Biochemist: Two sequences first. The target is an antitoxin Xre/MbcA/ParS-like toxin-binding domain-containing protein from Pseudomonadota.
Target: MTSNEDITSLTALVQRMVDESGNPQGFDARAWLDHWLVSAVPALGGRRPLDVLKEPAGLDLLRGVLLNAQSGTFS
The binder is an antibody Fv, a VH and a VL, each numbered sequentially along its own chain.
Starting design, VH and VL: VH: QVQLVESGGGVVQPGRSLRLSCAASGFTVSNSVMHWVRQTPDRGLEWVAIIDPVFPSEFYADSVKGRFTISRDNYKNTLYLQMNSLRAEDTAVYFCAREYYSSNEQWGIYYWGQGTLVTVSS VL: DIQMTQSPSTLSASVGDRVTITCRASQSVYDLLAWYQQKPGKAPKLLIYKASNLQTGVPSRFSGSGSGTEFTLTISGLQPDDFVTYYCLQDDTLYTFGQGTKVEIK

Structure prediction before any mutation:
Amino acid sequence: MTSNEDITSLTALVQRMVDESGNPQGFDARAWLDHWLVSAVPALGGRRPLDVLKEPAGLDLLRGVLLNAQSGTFS
Amino acid sequence: QVQLVESGGGVVQPGRSLRLSCAASGFTVSNSVMHWVRQTPDRGLEWVAIIDPVFPSEFYADSVKGRFTISRDNYKNTLYLQMNSLRAEDTAVYFCAREYYSSNEQWGIYYWGQGTLVTVSS
Amino acid sequence: DIQMTQSPSTLSASVGDRVTITCRASQSVYDLLAWYQQKPGKAPKLLIYKASNLQTGVPSRFSGSGSGTEFTLTISGLQPDDFVTYYCLQDDTLYTFGQGTKVEIK
């Protein structure tokens, strides 16, 4: 079961990542996340993030995937 | 006003390389989900590649994987498609496109350029 | 790879007709399917997202339905500008367009 706290936490993370990488004008982090959560993600072995979020430590795994994307990809 | 202008198309021989550019204005490429989509009269639209502002990962259609590379230049606000080992079946009009998301649940590849023609022939 | 099969390839109709175009996915894509219109010499235009949601600015004669593996685009009361080509797109696992349906005037 996906909690509102988990969704809020992930939304804030996505928004911060876009804020830090450039001009966020016109970017809706919650809308981006809602689409990402239900899409098959290759970095998760083709699993949907929403299904991963239901697992123990799923939030930590998803946060790790997102945070790894931040760590030097914008050179 | 959001605008996408593709360039760099032309006639090339099979096995050669070509780089397409997509100059963007009215938005920041580095903060956008960007695509290349190609089209031929007989096969219609075919998705080619995506680059995402959240992830470092780029993704490709199987037909181009290992041969094409999508990239961007934040300083020039420009999206690129590097096309290596070109084949006759890569002949197409190539569109640059931007996904648009809003809090009103508008999802999809919404903004498109007018395309640039790539012809791969001997 | 998810395969998208669009039918018919060509459809003949008259102004005012109701027509239906179908897309079938090789596996479930849930409701993650979009419909595009393309006029000759122009870039595609988004009509429908998430199977049934009408994009802002698109006339209400366009509607979409379906989920899982089978989807339809319906145009009720064809207008002269509607005699163009339509594509479906799945965006569940990467992106796959259908082959397109050309709507021609009878």
């Amino acid at each position: 079961m996906t909690s509102n706290e988990d969704i809020t936490s992930l939304t804030a993370l996505v928004q911060r990542m876009v804020d830090e990488s450039g001009n966020p004008q016109g970017f809706d982090a919650r809308a981006w996340l809602d689409h990402w959560l239900v899409s098959a993600v290759p970095a998760l072995g083709g699993r949907r993030p929403l299904d991963v979020l239901k697992e123990p430590a799923g939030l930590d795994l998803l946060r790790g995937v997102l945070l790894n994307a931040q760590s030097g990809t914008f050179s | 006003q959001v605008q996408l202008v593709e360039s760099g198309g032309g006639v090339v021989q099979p096995g050669r390389s070509l780089r397409l550019s997509c100059a963007a204005s009215g938005f920041t490429v580095s903060n956008s989900v960007m695509h290349w989509v190609r089209q031929t009269p007989d096969r219609g639209l075919e998705w080619v590649a995506i680059i995402d502002p959240v992830f470092p990962s780029e993704f490709y259609a199987d037909s181009v994987k290992g041969r094409f590379t999508i990239s961007r230049d934040n300083y020039k606000n420009t999206l690129y498609l590097q096309m290596n080992s070109l084949r006759a079946e890569d002949t197409a009009v190539y569109f640059c496109a931007r996904e648009y998301y809003s809090s009103n649940e508008q999802w999809g590849i919404y903004y498109w350029g007018q395309g640039t023609l790539v012809t791969v022939s001997s | 790879d998810i395969q998208m099969t669009q039918s018919p390839s060509t459809l003949s109709a008259s102004v005012g007709d109701r027509v239906t175009i179908t897309c079938r996915a090789s596996q479930s894509v849930y409701d993650l399917l979009a419909w595009y219109q393309q006029k000759p010499g122009k870039a595609p235009k988004l009509l429908i997202y998430k199977a049934s949601n009408l994009q802002t600015g698109v006339p209400s004669r366009f509607s979409g339905s379906g989920s899982g593996t089978e989807f339809t685009l319906t145009i009720s009361g064809l207008q002269p500008d509607d005699f163009v080509t339509y594509y479906c797109l799945q965006d569940d696992t990467l992106y796959t367009f259908g082959q397109g349906t050309k709507v021609e005037i009878k």
Which surface of the target are we discussing?

Structural biologist: A patch of helices and the loops beside them. The helices supply mostly hydrophobic residues, such as Val14, Met17, Trp32, Trp36, Val38 and Leu66, along with the polar Asp34 and His35. The loops add Asn23 to Asp28, Ser39, Ala40, Gly46 and Arg48. Every structure and every binding effect here is inferred by computation; none has been observed in an experiment. The starting design has no pose firm enough to read contacts from.

Biochemist: Take VH S103K, in CDR-H3. Serine is small and neutral, lysine long and positive, and there are no reliable old contacts to compare.

Structural biologist: This mutant is less likely to bind than the starting design, by the model. It has no dependable pose either, so the contacts can't say why. The start remains the best design so far.

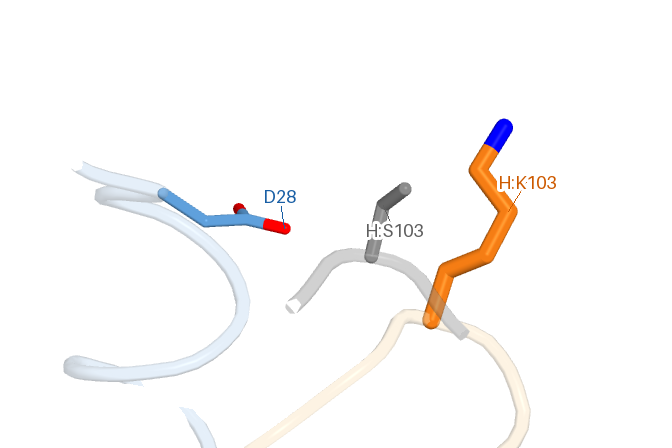
Close-up of VH S103K, with the old side chain in gray, the new one in orange and the target's Asp28 in blue. The close-ups each come from a single predicted structure, whose polar contacts are dashed; some don't hold up in repeat predictions, and the text doesn't count them.

Biochemist: Next door in CDR-H3 is VH S102R, again a small side chain exchanged for a long positive one, and again with no trusted contacts beforehand.

Structural biologist: The substitution is predicted to be deleterious. The pose stays uncertain, so any reason would be guesswork. The start is kept.

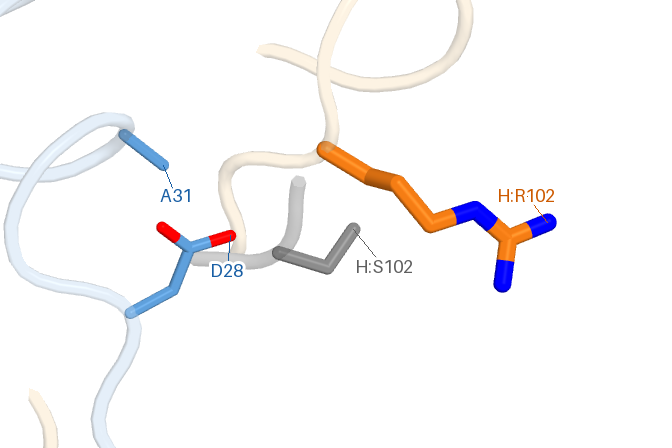
Close-up of VH S102R with the target's Asp28 and Ala31.

Biochemist: Now the light chain. VL D91Q, in CDR-L3, removes a negative charge but keeps a polar side chain. What Asp91 touches is still unknown.

Structural biologist: It is predicted to be neutral. With no clear pose, all we can say is that the calculation shows no need for that charge here. The start stands.

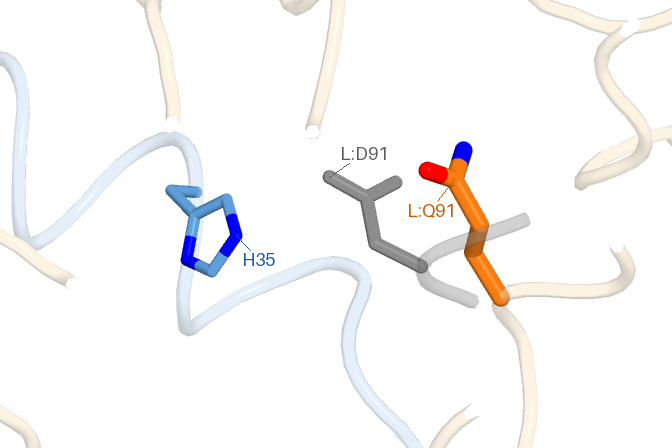
Close-up of VL D91Q with the target's His35.

Biochemist: And its neighbor, VL D92Y? That swaps a small acid for a large aromatic, also in CDR-L3 and also without known contacts.

Structural biologist: Predicted affinity rises by a large margin, and this mutant becomes the best design so far. It also has a pose we can read. Tyr92 lies against the target's Val38, Ser39, Ala40 and Arg48, and its backbone hydrogen-bonds with the backbone of Ala40. Probably the broad aromatic ring covers this mixed surface better than a small charged group could.

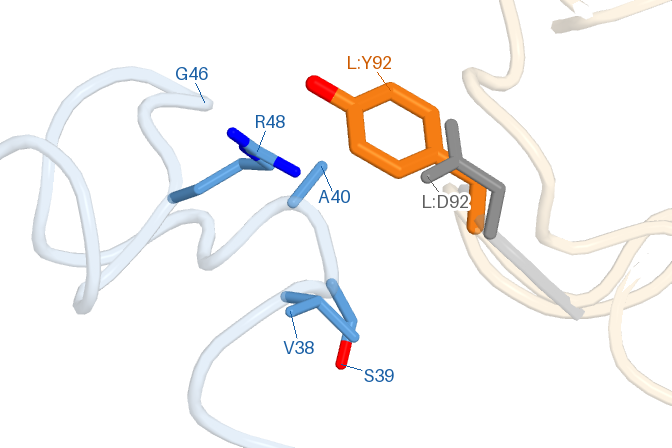
Close-up of VL D92Y with the target's Val38, Ser39, Ala40, Gly46 and Arg48.

Biochemist: With a pose, we can start from contacts. The next mutant pairs VH E105Q with VH W107K, both in CDR-H3. Glu105 sits against the target's Asp34, negative beside negative, while Trp107 covers Asp34, His35 and Val38.

Structural biologist: The pair comes out behind in the prediction. Gln105 only grazes Asp34, and Lys107 keeps His35 alone. VL Asp91 also loses its contacts with His35. A likely reason is lost contact area, though the pair can't show which substitution matters more. The D92Y design is retained.

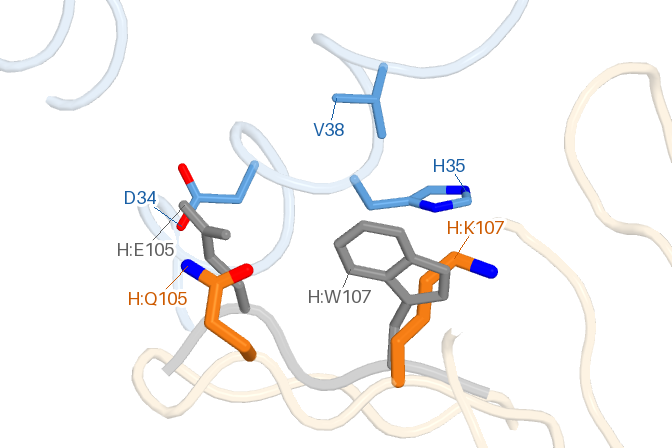
Close-up of VH W107K and E105Q with the target's Asp34, His35 and Val38.

Biochemist: VH D52L is in CDR-H2. Asp52 hydrogen-bonds to the target's Trp32 and rests against it. Leucine is similar in size but greasy.

Structural biologist: It is strongly disfavored by the calculation, and the confident pose disappears. Leucine's side chain can't hydrogen-bond, so losing the bond to Trp32 is the probable cause. Asp52 stays.

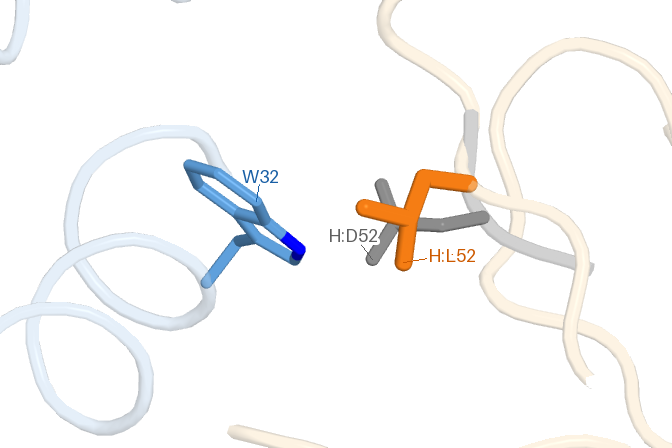
Close-up of VH D52L with the target's Trp32.

Biochemist: Also in CDR-H2, VH F55L trades an aromatic ring for a smaller hydrophobic side chain. Phe55 reaches the target's Trp32, Trp36, Leu66 and Ala69.

Structural biologist: The mutant comes out ahead in the prediction and is now the best design so far. Yet Leu55 keeps only Trp32 of those four neighbors. The contacts don't explain the gain; if anything, they point the other way.

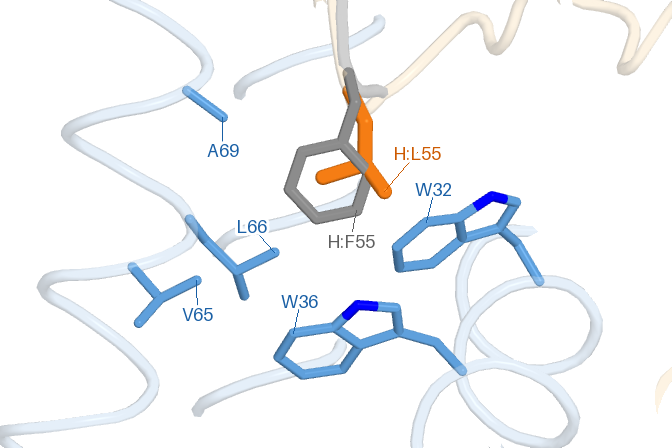
Close-up of VH F55L with the target's Trp32, Trp36, Val65, Leu66 and Ala69.

Biochemist: Back to position 103, now with a pose. Ser103 has only slight contact with the target's Asp28, Ala31 and Asp34. What does VH S103R do?

Structural biologist: Its predicted effect is neutral, so the F55L design is kept. Arg103 forms a salt bridge with Asp28 but also lies against Arg30, another positive residue. Elsewhere, VH Ser30 gains a hydrogen bond to Asn23 and VH Tyr101 one to His35, while VL Asp91 loses its backbone bond to His35 and its packing there. Perhaps the gains and losses cancel.

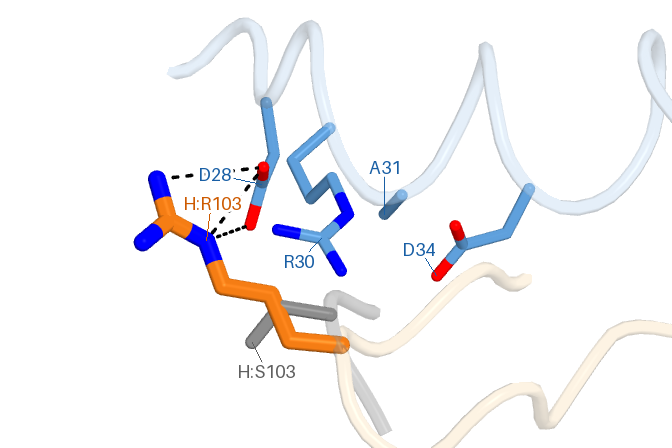
Close-up of VH S103R with the target's Asp28, Arg30, Ala31 and Asp34.

Biochemist: Same serine, same light contacts, but a hydrophobic replacement: VH S103L.

Structural biologist: That one is less likely to bind, by the model. Leu103 just brushes Asp28, and VL Asp91 no longer packs against His35. Leucine can't pair with the acidic residues nearby, which may be why it does worse than arginine. Ser103 remains.

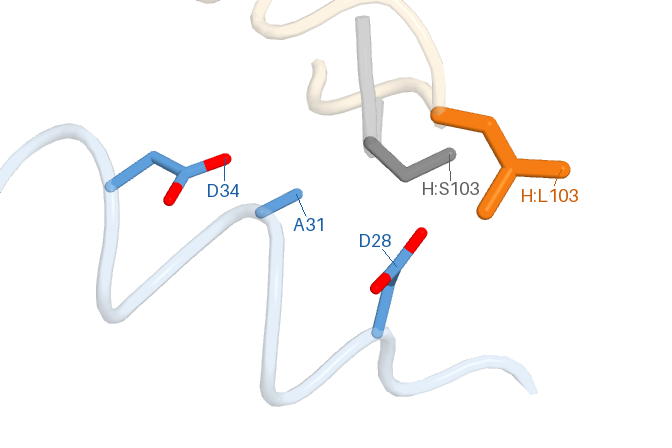
Close-up of VH S103L with the target's Asp28, Ala31 and Asp34.

Biochemist: The next mutant joins VH D52R to VH S103P. Asp52 has its hydrogen bond and packing with the target's Trp32; Ser103 has its faint contacts with Asp28, Ala31 and Asp34.

Structural biologist: Predicted affinity falls sharply, and no reliable pose remains. Arginine reverses the charge at 52 and is much larger, so it may not fit beside Trp32 as aspartate does. Still, S103P came along, so the blame can't be assigned. The best design so far is unchanged.

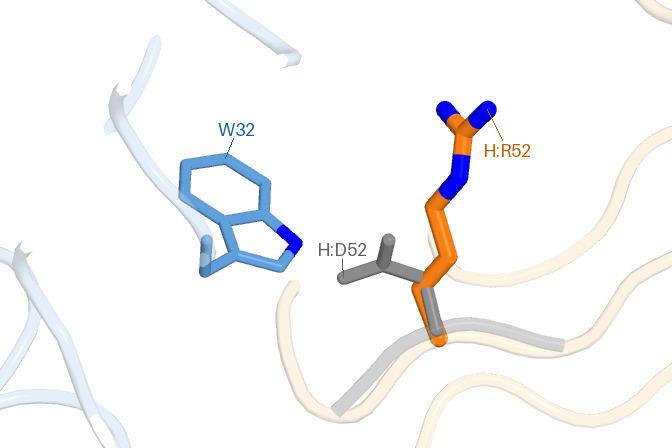
Close-up of VH D52R, laid onto the earlier design's pose, with the target's Trp32.

Biochemist: On the light chain, VL Y30Q in CDR-L1 comes with VL Y92T in CDR-L3. Tyr30 covers the target's Arg48. Tyr92 covers Val38, Ser39, Ala40 and Arg48, with its backbone bond to Ala40.

Structural biologist: Together they are predicted to be strongly deleterious. Gln30 actually gains hydrogen bonds, to Arg48 and to the backbone of Val38, and VL Asp91 gains one to His35. Thr92 keeps the backbone bond but loses the side-chain packing. Losing that aromatic surface is the likeliest reason, though the pair doesn't prove it. Both tyrosines stay.

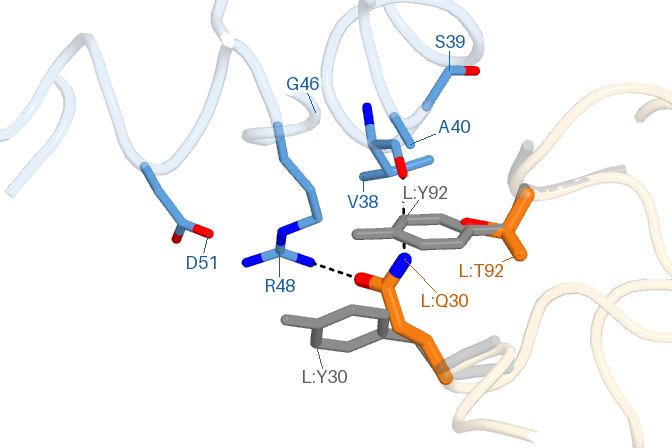
Close-up of VL Y92T and Y30Q with the target's Val38, Ser39, Ala40, Gly46, Arg48 and Asp51.

Biochemist: Another mixed mutant: VH P56F in CDR-H2 with VL D91P in CDR-L3. Pro56 packs against the target's Ala69 and Gln70. Asp91 packs on His35 and bonds to it through its backbone.

Structural biologist: The calculation sees no real change, and the best design so far carries on. Phe56 shifts to Ser21, Gln70 and Thr73. Pro91 still packs on His35 but without the backbone bond. VH Trp107 gains a bond to His35 and VH Ser30 one to Asn23, while VH Glu105 and Trp107 both leave Asp34. Gains and losses may balance, and the two substitutions could also be masking each other.

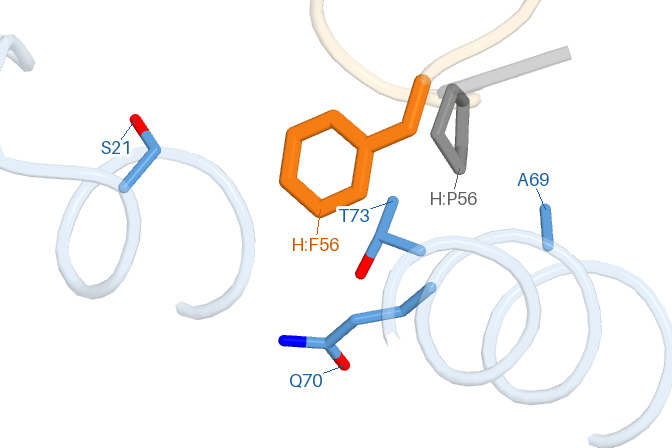
Close-up of VH P56F with the target's Ser21, Ala69, Gln70 and Thr73.

Biochemist: What about VH S103K together with VL D91Y? The old contacts are the ones we've met: Ser103 lightly on Asp28, Ala31 and Asp34, and Asp91 on His35 with a backbone bond.

Structural biologist: The double mutant is disfavored by the calculation. Lys103 makes only marginal contact with Ala31 and Asp34, with no salt bridge. Tyr91 stays on His35 but loses the backbone bond. VH Ser30 gains a bond to Asn23, and VH Glu105 and Trp107 let go of Asp34. The pair alone doesn't say which change costs more. Neither is adopted.

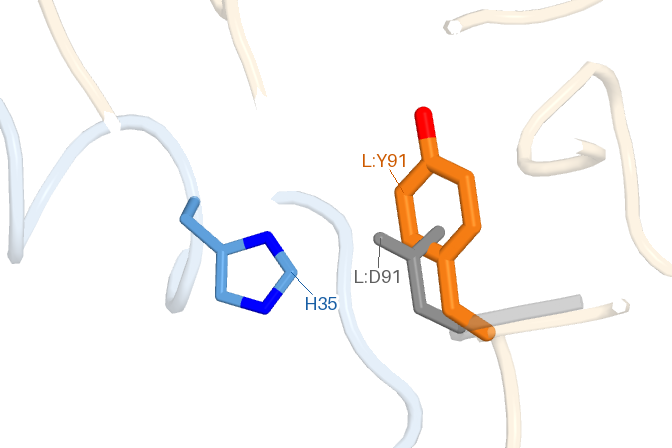
Close-up of VL D91Y, from the mutant that also carries VH S103K, with the target's His35.

Biochemist: Then separate them: VL D91Y alone, with the same starting contacts on His35.

Structural biologist: Alone, it is predicted to be neutral, which puts the suspicion in the previous pair on S103K. Tyr91 again packs on His35 without the backbone bond, and again Glu105 and Trp107 lose Asp34. But Trp107 gains a hydrogen bond to His35, and VL Tyr92 gains one to the backbone of Gly46, which may make up the difference. Asp91 is kept.

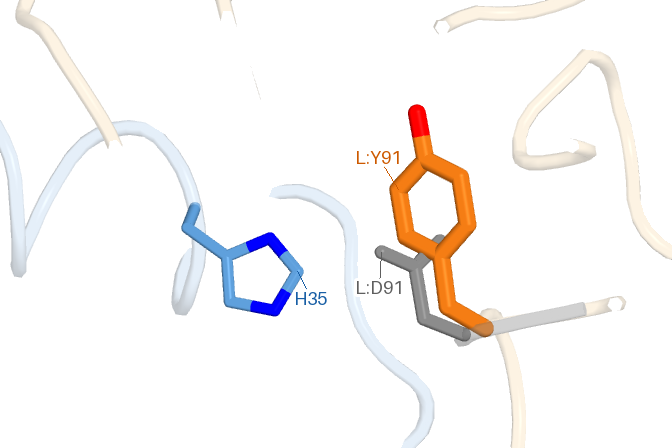
Close-up of VL D91Y as a single substitution with the target's His35.

Biochemist: Two glutamines next: VH S57Q in CDR-H2 and VH E99Q in CDR-H3. Ser57 has no lasting contact with the target, and Glu99 hydrogen-bonds to His35.

Structural biologist: The pair is more likely to bind, by the model, and becomes the best design so far. Oddly, Gln57 makes no lasting contact either, Gln99 only skims His35, and VL Asp91 loses its packing there. The contacts don't account for the gain, and the two substitutions can't be told apart.

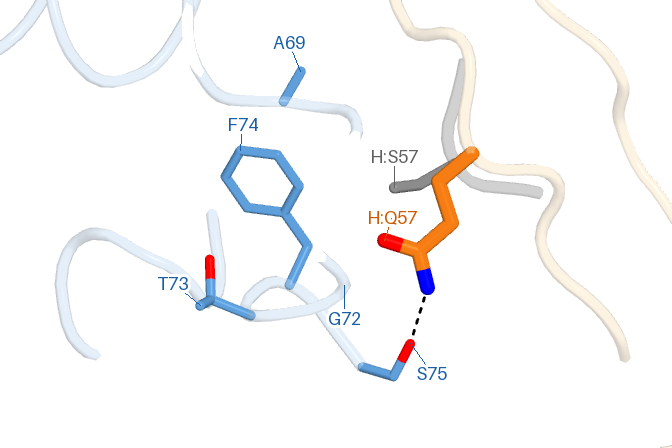
Close-up of VH S57Q with the target's Ala69, Gly72, Thr73, Phe74 and Ser75.

Biochemist: VH V54Y, in CDR-H2, puts a large aromatic where a compact valine touches the target's Val14, Met17, Phe27 and Trp32.

Structural biologist: Here predicted affinity falls a long way. Tyr54 holds Phe27 and Trp32 and adds Val18, but gives up Val14 and Met17. VH Asn31 loses its bond to the backbone of Gln25, and VH Pro56 its packing on Gln70. Tyrosine is probably too bulky for this spot. Val54 stays.

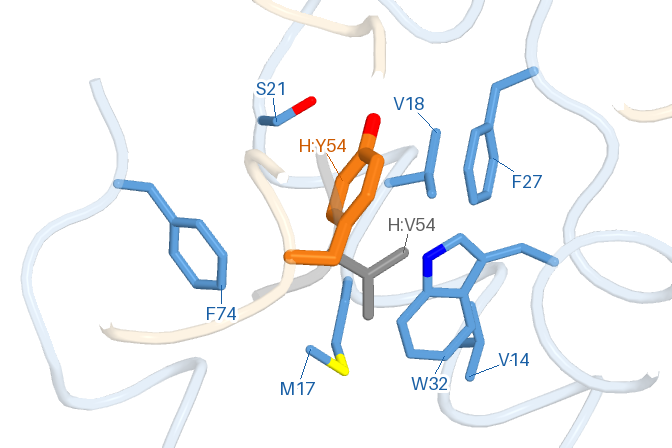
Close-up of VH V54Y with the target's Val14, Met17, Val18, Ser21, Phe27, Trp32 and Phe74.

Biochemist: And VH P53A in CDR-H2 with VL Y30Q in CDR-L1? Pro53 packs on the target's Phe27, and Tyr30 on Arg48.

Structural biologist: The pair is predicted to be deleterious. Ala53 has only weak contact with Val18, Phe27 and Trp32, Gln30 barely meets Arg48, and VL Tyr92 loses Val38. Both new side chains are smaller, so reduced packing is a fair inference, with the shares unknown. The S57Q and E99Q design remains the best.

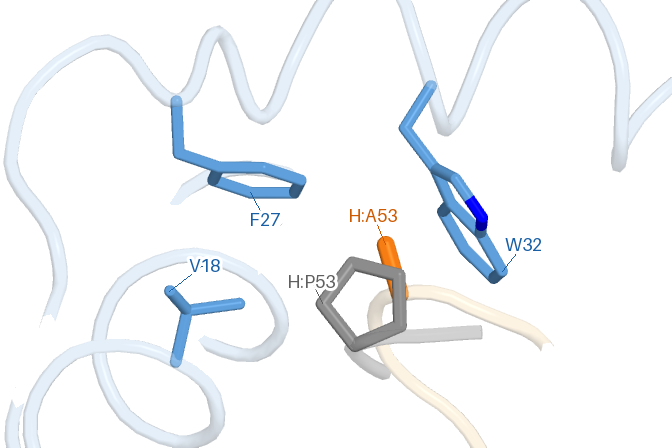
Close-up of VH P53A with the target's Val18, Phe27 and Trp32.

Biochemist: So where does that leave the overall best?

Structural biologist: It carries VL D92Y and VH F55L, S57Q and E99Q. It is predicted to be far better than the start, with moderate confidence in its modelled interface.
Final design, VH and VL: VH: QVQLVESGGGVVQPGRSLRLSCAASGFTVSNSVMHWVRQTPDRGLEWVAIIDPVLPQEFYADSVKGRFTISRDNYKNTLYLQMNSLRAEDTAVYFCARQYYSSNEQWGIYYWGQGTLVTVSS VL: DIQMTQSPSTLSASVGDRVTITCRASQSVYDLLAWYQQKPGKAPKLLIYKASNLQTGVPSRFSGSGSGTEFTLTISGLQPDDFVTYYCLQDYTLYTFGQGTKVEIK

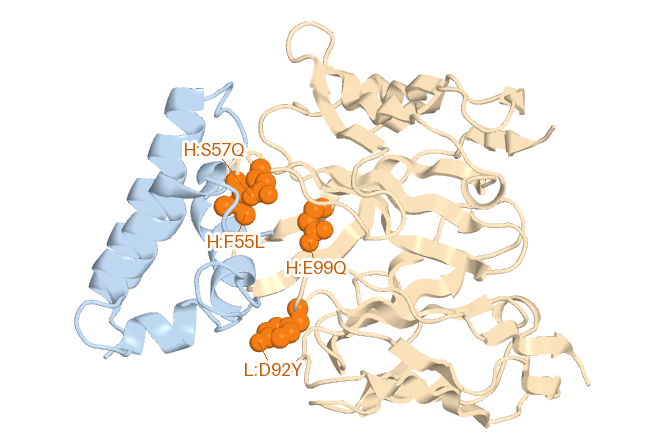
The whole final complex, with the target in pale blue, the binder in pale orange and the side chains that differ from the start as orange spheres.

Biochemist: What, then, does this target want from a binder?

Structural biologist: The predictions favor a compact CDR-H2 against the helices. Position 52 wants aspartate beside Trp32: leucine fails badly alone, and arginine does in a pair. Position 54 wants something small and hydrophobic like valine, not tyrosine. At 55, leucine is preferred to phenylalanine, for reasons the contacts don't show.

On the light chain, an aromatic at 92 is the clearest asset, covering Val38 to Ala40 and Arg48. Tyr30 probably helps on Arg48, but glutamine there was only seen in losing pairs, as was alanine at VH 53.

In CDR-H3, Glu105 and Trp107 are best kept together, since only their joint replacement is known to hurt in the prediction. Position 103 gains from nothing tried: arginine is neutral, while leucine and lysine are unfavorable. Arginine at 102 also looked poor, though only in the starting design. VL 91 is tolerant, with glutamine and tyrosine both neutral. Glutamines at VH 57 and 99 are favored as a pair, with the credit unassigned.

Biochemist: And what should be avoided?

Structural biologist: By these predictions, bulk at VH 54, loss of the aspartate at VH 52, and trading away the aromatic surface at VL 92. Contact counting alone is a poor guide too: two predicted gains came with fewer contacts.